Client: The surface my nanobody covers is a largely hydrophobic patch of strands, edged by polar loops, on the DNA polymerase V subunit UmuD.

Target: MGFHIPASDYAVERLSLDSRLIPRPTSTYIMQSAETIWRVGIMKDAMLVVDSAATPVDGSIVVCQLNDELRLKRLRFSPVRCIEDLNYPDRHQMLTSETLIMGVVTYIINDARSAELDDCPVI

Starting binder: QWQLVESGGGLVQAGGSLRLSCTASGFTLSDYPMGWYRQTAGNEREWVAVINPNDRTAYADSVKGRFTISRDNAKNTVYLQMNSLKPEDTAVYYCAAHNFSSLLTSWGQGTPVTVSS

Predicted complex (target, then binder):
Amino acid sequence: MGFHIPASDYAVERLSLDSRLIPRPTSTYIMQSAETIWRVGIMKDAMLVVDSAATPVDGSIVVCQLNDELRLKRLRFSPVRCIEDLNYPDRHQMLTSETLIMGVVTYIINDARSAELDDCPVI
Amino acid sequence: QWQLVESGGGLVQAGGSLRLSCTASGFTLSDYPMGWYRQTAGNEREWVAVINPNDRTAYADSVKGRFTISRDNAKNTVYLQMNSLKPEDTAVYYCAAHNFSSLLTSWGQGTPVTVSS
Repeated sequence: MGFHIPASDYAVERLSLDSRLIPRPTSTYIMQSAETIWRVGIMKDAMLVVDSAATPVDGSIVVCQLNDELRLKRLRFSPVRCIEDLNYPDRHQMLTSETLIMGVVTYIINDARSAELDDCPVI
Repeated sequence: QWQLVESGGGLVQAGGSLRLSCTASGFTLSDYPMGWYRQTAGNEREWVAVINPNDRTAYADSVKGRFTISRDNAKNTVYLQMNSLKPEDTAVYYCAAHNFSSLLTSWGQGTPVTVSS
């Protein structure tokens, strides 16, 4: 004799990631990191949730339009208003009227299995 | 291939108005943040206005209240209405599309605007 939990009850209690992570879908973009950024915990191929309607604050990871690219930077207000390199915080550039912040990274979604070893034996 | 073509630039006297147009091909421009930028000789490009897919807009402080960005989705075209023009608005104006999938910004060829005093 055994119990089972109907799949419909289980599915009704689930929330989608869209509803939890993307409260403003019309202002939200998904981008994928091409590199690992260890200092901030972004792995290569991580999916980043970017909200263009979010107000950036000191320490926010932001998407900036720089030259011909969209780049990730850390926003700082003190001691000076600047955008810092995420790996090398002492490398920065001043925020000017010509700097466009496209949105704030609100979530970092890493693939927990991307670095798993191939030869792990199973008992 | 993504293309952006600006038009509507020219010579205008201070206090006048111009309407710039940017027509997109190869993509649906209402799916991406679209912007207007301007550049004077020897300087970096400066952003002027942006419109997001949800029609939210933002403007550089130097143009707030004078410039309006808008979009006509049926024509796949974004506009910049420039009112109360000043000589310091003289620049080459560029349309931009910000592609969050490729992480690249696509640019038009630019349309020159000259505001005489």

Consultant: Every structure here is computed, and every effect comes from a model's assessment of the interface rather than a measurement. Numbering is sequential along each chain, not an antibody scheme. Each trial mutates the incumbent, the best design so far, and is compared with it.

Client: Does R56G+N99F make the association less stable?

Consultant: Yes, it is predicted to be far less stable. In the binder, CDR2's Arg56 rests against target Ala53, while CDR3's Asn99 grazes target Leu70. The variant cannot be placed reliably, and neither mutation can be blamed alone.

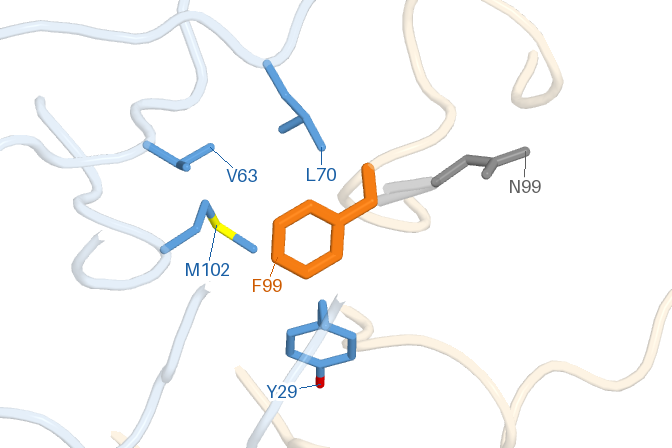
N99F overlaid on the incumbent's pose, with the old side chain gray, the new one orange, and target Tyr29, Val63, Leu70 and Met102 blue. Dashes in these pictures mark polar contacts in a single prediction; only those that persist from model to model count as bonds in the text.

Client: What happens to binding with N52S?

Consultant: Predicted binding drops sharply. Binder Asn52, in CDR2, hydrogen-bonds to target Ser52. The variant has no dependable pose, perhaps because serine is too short to reach across.

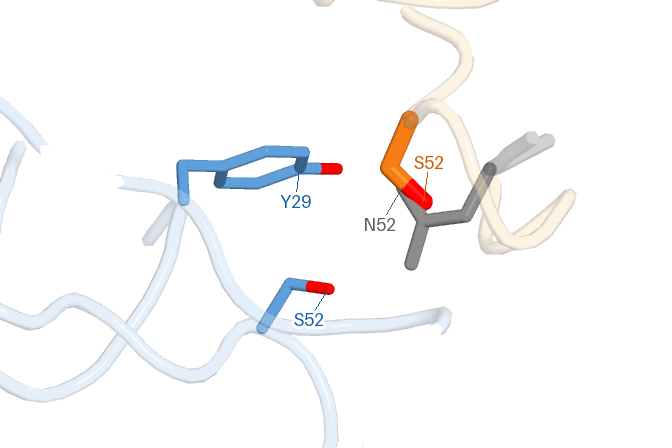
N52S beside target Tyr29 and Ser52.

Client: How would F100I change the interaction?

Consultant: It should strengthen it, and this becomes the incumbent. In CDR3, Phe100 contacts target Tyr29, Met31, Val50, Val63, Leu70 and Met102. Isoleucine keeps only Tyr29, Val50 and Met102, but its neighbors adjust: binder Asp31 and Tyr32 replace Pro33 and Pro53 against target Tyr29, and binder Ser101 hydrogen-bonds to the target's Ile30 backbone. A smaller hydrophobic side chain may let the loops settle better.

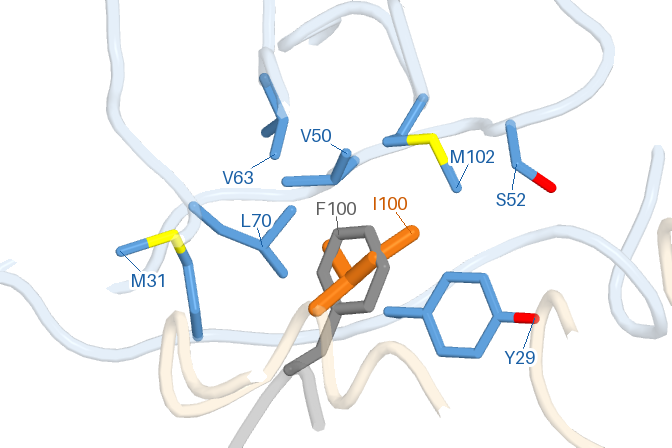
F100I among target Tyr29, Met31, Val50, Val63, Leu70 and Met102.

Client: Would P33Y strengthen the grip?

Consultant: No, the modelled grip is much weaker. Binder Pro33, in CDR1, lies against target Met102. Tyrosine yields no trustworthy pose, possibly because its ring needs too much room.

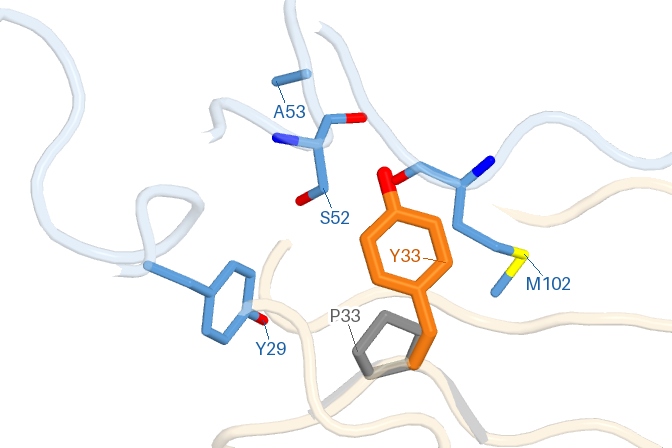
P33Y overlaid on the incumbent's pose, near target Tyr29 and Met102.

Client: Would I100K make the binder better?

Consultant: Probably not; the prediction is far worse, with no settled placement. Binder Ile100 sits among target Tyr29, Val50 and Met102, where burying a charge is likely costly.

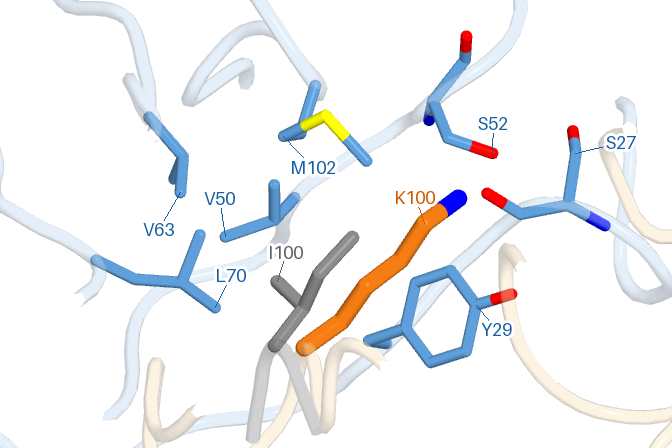
I100K overlaid on the incumbent's pose, near target Tyr29, Val50 and Met102.

Client: Assess whether H98E damages binding.

Consultant: It does; computed binding suffers badly. CDR3's His98 hydrogen-bonds to target Gln65 and lies against it and Met102. Glutamate leaves the pose uncertain; its carboxylate may be a poor substitute for a ring beside methionine.

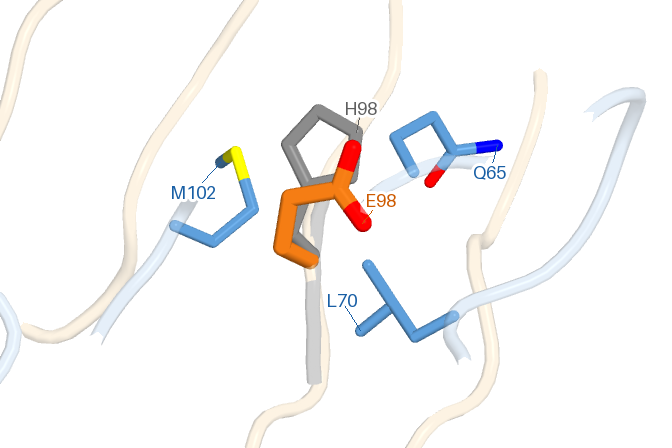
H98E overlaid on the incumbent's pose, near target Gln65, Leu70 and Met102.

Client: Does N52Y destabilize the association?

Consultant: No, the predicted association is more stable, and this is the new incumbent. Binder Asn52 by now only brushes target Ser52, whereas tyrosine presses against both Ser52 and Met102, plausibly filling a gap. Binder Arg56 gains a hydrogen bond to the target's Ser52 backbone, though binder Trp47 loses one to the target's Glu98 backbone.

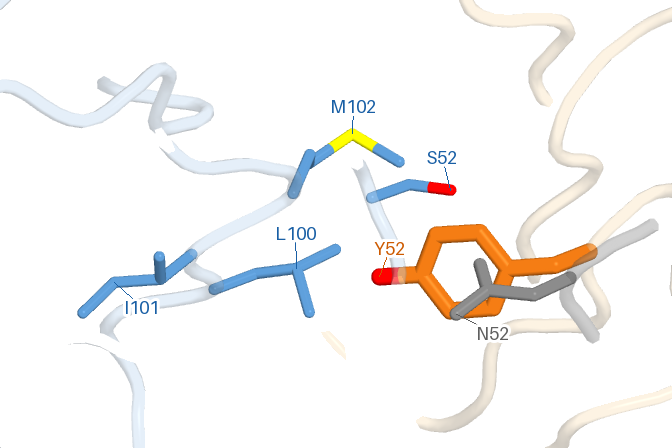
N52Y beside target Ser52, Leu100 and Met102.

Client: Suppose H98S+L103V goes in. What happens to binding?

Consultant: It falls steeply in the model, with no reliable pose. Binder His98 engages target Gln65 and Met102, and CDR3's Leu103 covers target Met31, Val63 and Leu70. Both replacements are shorter and may fail to reach, but this trial cannot separate them.

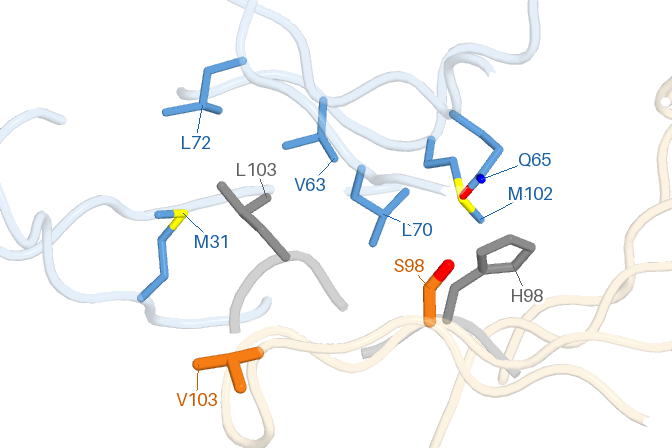
H98S+L103V overlaid on the incumbent's pose, near target Met31, Val63, Gln65 and Leu70.

Client: How would P33L+Y52T change the interaction?

Consultant: It is expected to weaken it greatly. Binder Pro33 and Tyr52 both touch target Met102, and the variant finds no convincing placement. Losing proline's rigidity, tyrosine's ring, or both could be responsible.

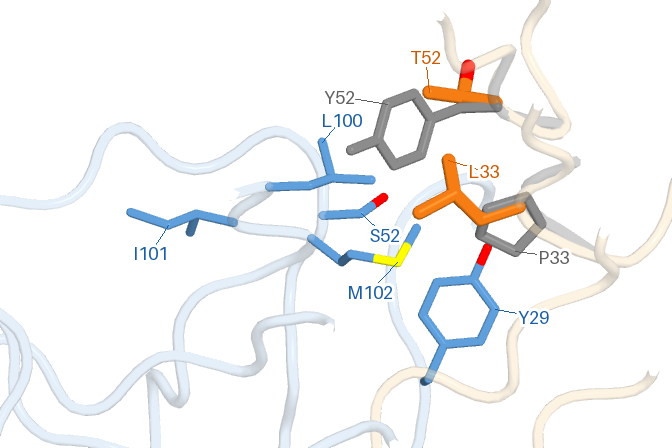
P33L+Y52T overlaid on the incumbent's pose, near target Tyr29, Ser52 and Met102.

Client: Would H98V+I100F tighten the grip?

Consultant: No, the predicted grip is far weaker and the pose unresolved. Valine cannot make binder His98's hydrogen bond to target Gln65, and phenylalanine restores the less favored residue against target Tyr29, Val50 and Met102. Both may contribute.

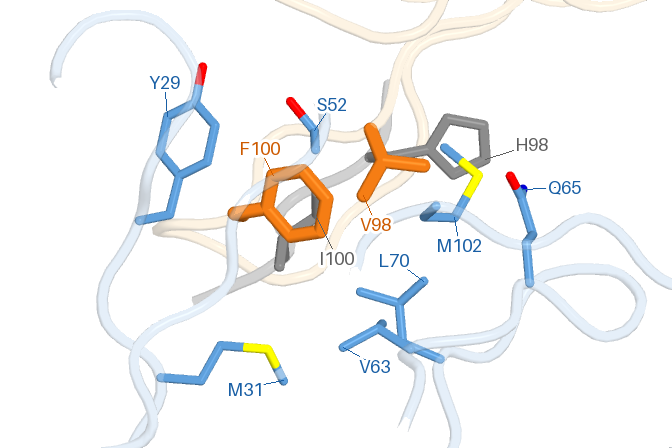
H98V+I100F beside target Tyr29, Gln65, Leu70 and Met102.

Client: Would S101F improve the binder?

Consultant: Probably not; it looks worse in the model. CDR3's Ser101 gives up its hydrogen bond to the target's Ile30 backbone, and phenylalanine leans on Ile30 and Met31 instead. That packing apparently does not repay the loss.

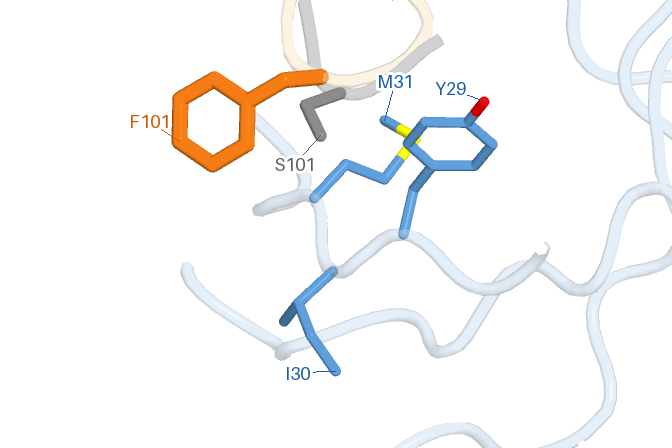
S101F beside target Tyr29, Ile30 and Met31.

Client: Assess whether Y52F+N54D harms binding.

Consultant: It doesn't; predicted binding improves, and both mutations join the incumbent. Binder Phe52 stays against target Ser52 but leaves Met102. In CDR2, Asn54 skims target Ala53, and aspartate also skims Thr26 and Ser27. Binder Arg56 adds a hydrogen bond to target Ser52 and packing against Ala53, which may explain the gain, though neither mutation earns the credit alone.

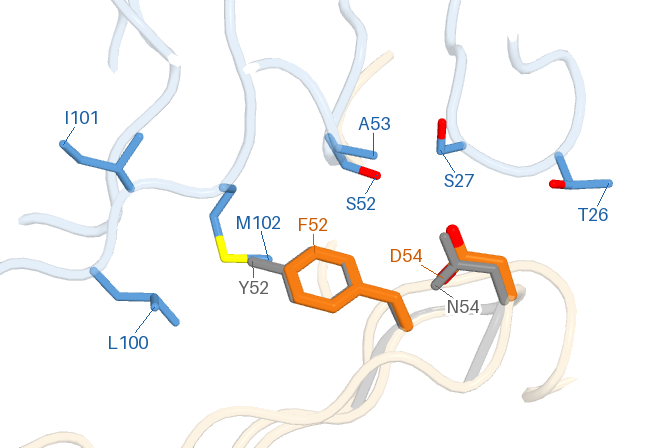
Y52F+N54D beside target Thr26, Ser27, Ser52, Ala53 and Met102.

Client: Does T105S make the association less stable?

Consultant: No, computed stability is about the same, so the incumbent stays. CDR3's Thr105 hydrogen-bonds to and lies against target Gln65, while serine merely grazes target Leu70. Binder His98 also lets go of Gln65, but binder Trp47 regains its bond to the target's Glu98 backbone, perhaps compensating.

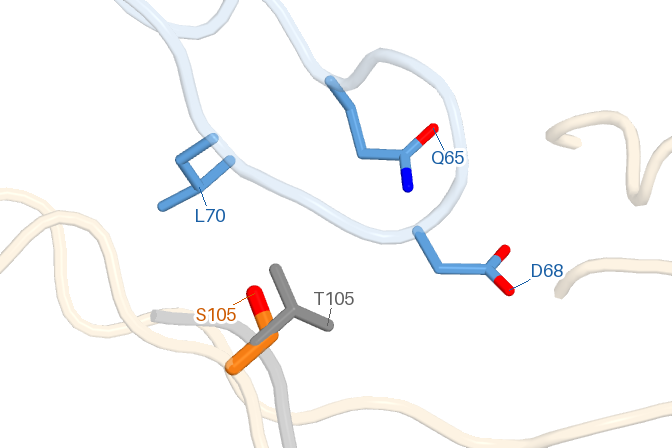
T105S beside target Gln65, Asp68 and Leu70.

Client: And what happens to binding with S101D?

Consultant: Predicted binding decreases. Binder Ser101's bond to the target's Ile30 backbone disappears, and aspartate makes no lasting contact. Unlike a hydroxyl, a carboxylate cannot donate a hydrogen bond, which may matter here. Binder Ile100 and Leu103 also lose target Val50 and Val63, respectively.

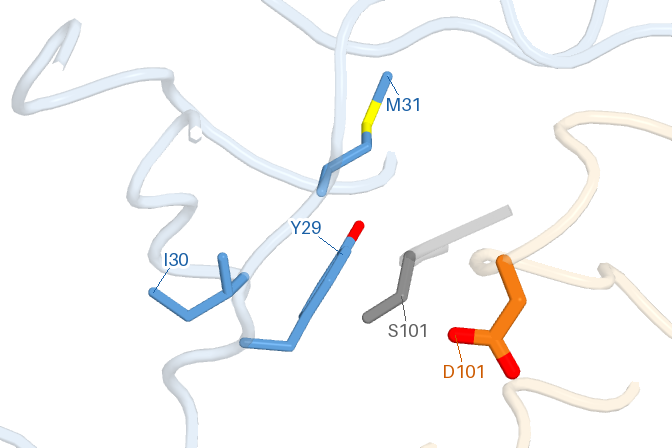
S101D beside target Tyr29, Ile30 and Met31.

Client: How would I100P affect the interaction?

Consultant: The model says it would weaken it. Of binder Ile100's partners, proline keeps target Tyr29 but loses Val50 and Met102. Its compact ring probably covers too little of the hydrophobic patch.

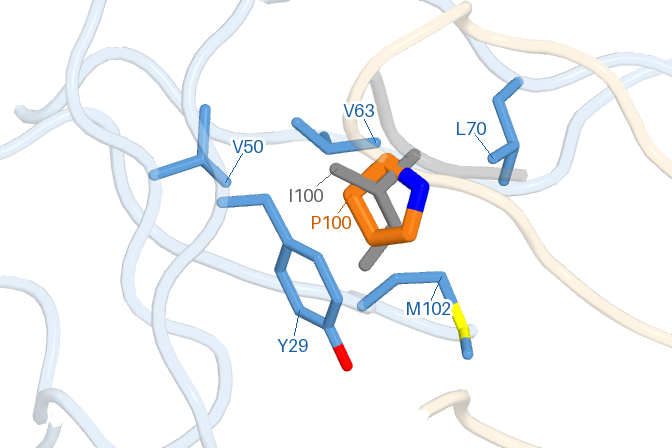
I100P beside target Tyr29, Val50 and Met102.

Client: Would D54K+S101Y strengthen the grip?

Consultant: No, it weakens the predicted grip. Binder position 54 makes only glancing contact with either charge, while Tyr101 just brushes target Ile30, without serine's hydrogen bond. That loss fits the other trials at 101, although the charge reversal may contribute.

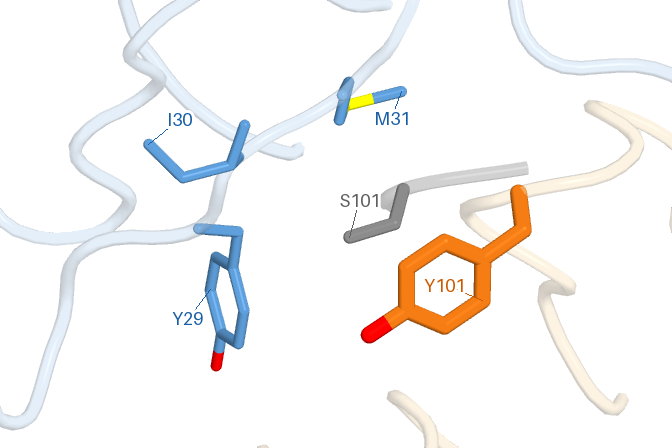
S101Y beside target Tyr29, Ile30 and Met31.

Client: Would R56K+L103N make the binder better?

Consultant: Probably not; it is predicted to be far worse, with no credible pose. Lysine may not reproduce binder Arg56's hydrogen bonds to target Ser52, and asparagine puts a polar amide where binder Leu103 meets target Met31, Val63 and Leu70. Either could be at fault.

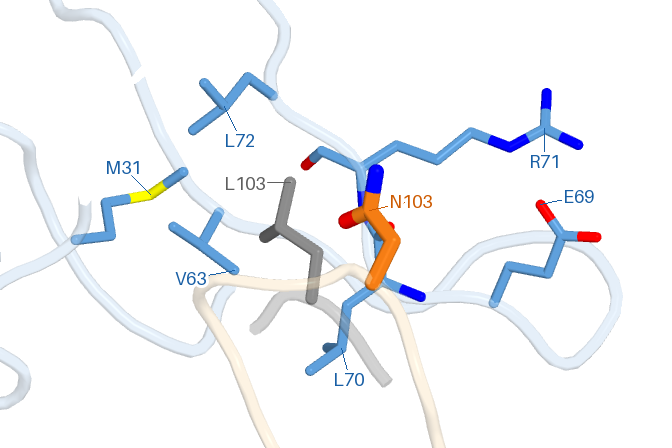
L103N overlaid on the incumbent's pose, near target Met31, Val63 and Leu70.

Client: Which design ranks highest overall?

Consultant: The one carrying N52F+N54D+F100I. It is predicted to bind far better than the start, and its interface is modelled with confidence.

Its sequence: QWQLVESGGGLVQAGGSLRLSCTASGFTLSDYPMGWYRQTAGNEREWVAVIFPDDRTAYADSVKGRFTISRDNAKNTVYLQMNSLKPEDTAVYYCAAHNISSLLTSWGQGTPVTVSS

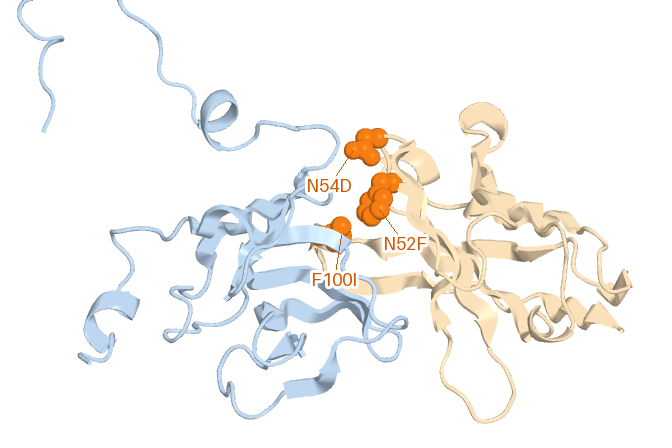
The final complex, with the target pale blue, the binder pale orange, and side chains that differ from the start as orange spheres.

Client: So what does this target want from a binder?

Consultant: The predictions favor aliphatic CDR3 side chains over the strands: Ile100 against target Tyr29, Val50 and Met102, and Leu103 against target Met31, Val63 and Leu70. Fit seems to outweigh bulk, since isoleucine beats phenylalanine at binder position 100 despite touching less of the target. Nearby, they favor binder Ser101, whose small hydroxyl bonds to the target's Ile30 backbone, and binder His98 beside target Gln65 and Met102.

In the other loops, they favor a compact Pro33 against target Met102 and an aromatic ring at binder position 52 against target Ser52, with binder Arg56 hydrogen-bonding alongside. Binder position 105 accepts threonine or serine. Support for binder Asp54, Arg56 and Leu103 is less direct, because those positions change only in paired mutations.

On the binder, the predictions argue against lysine or proline at 100, glutamate at 98, aromatic or acidic residues at 101, tyrosine at 33 and serine at 52.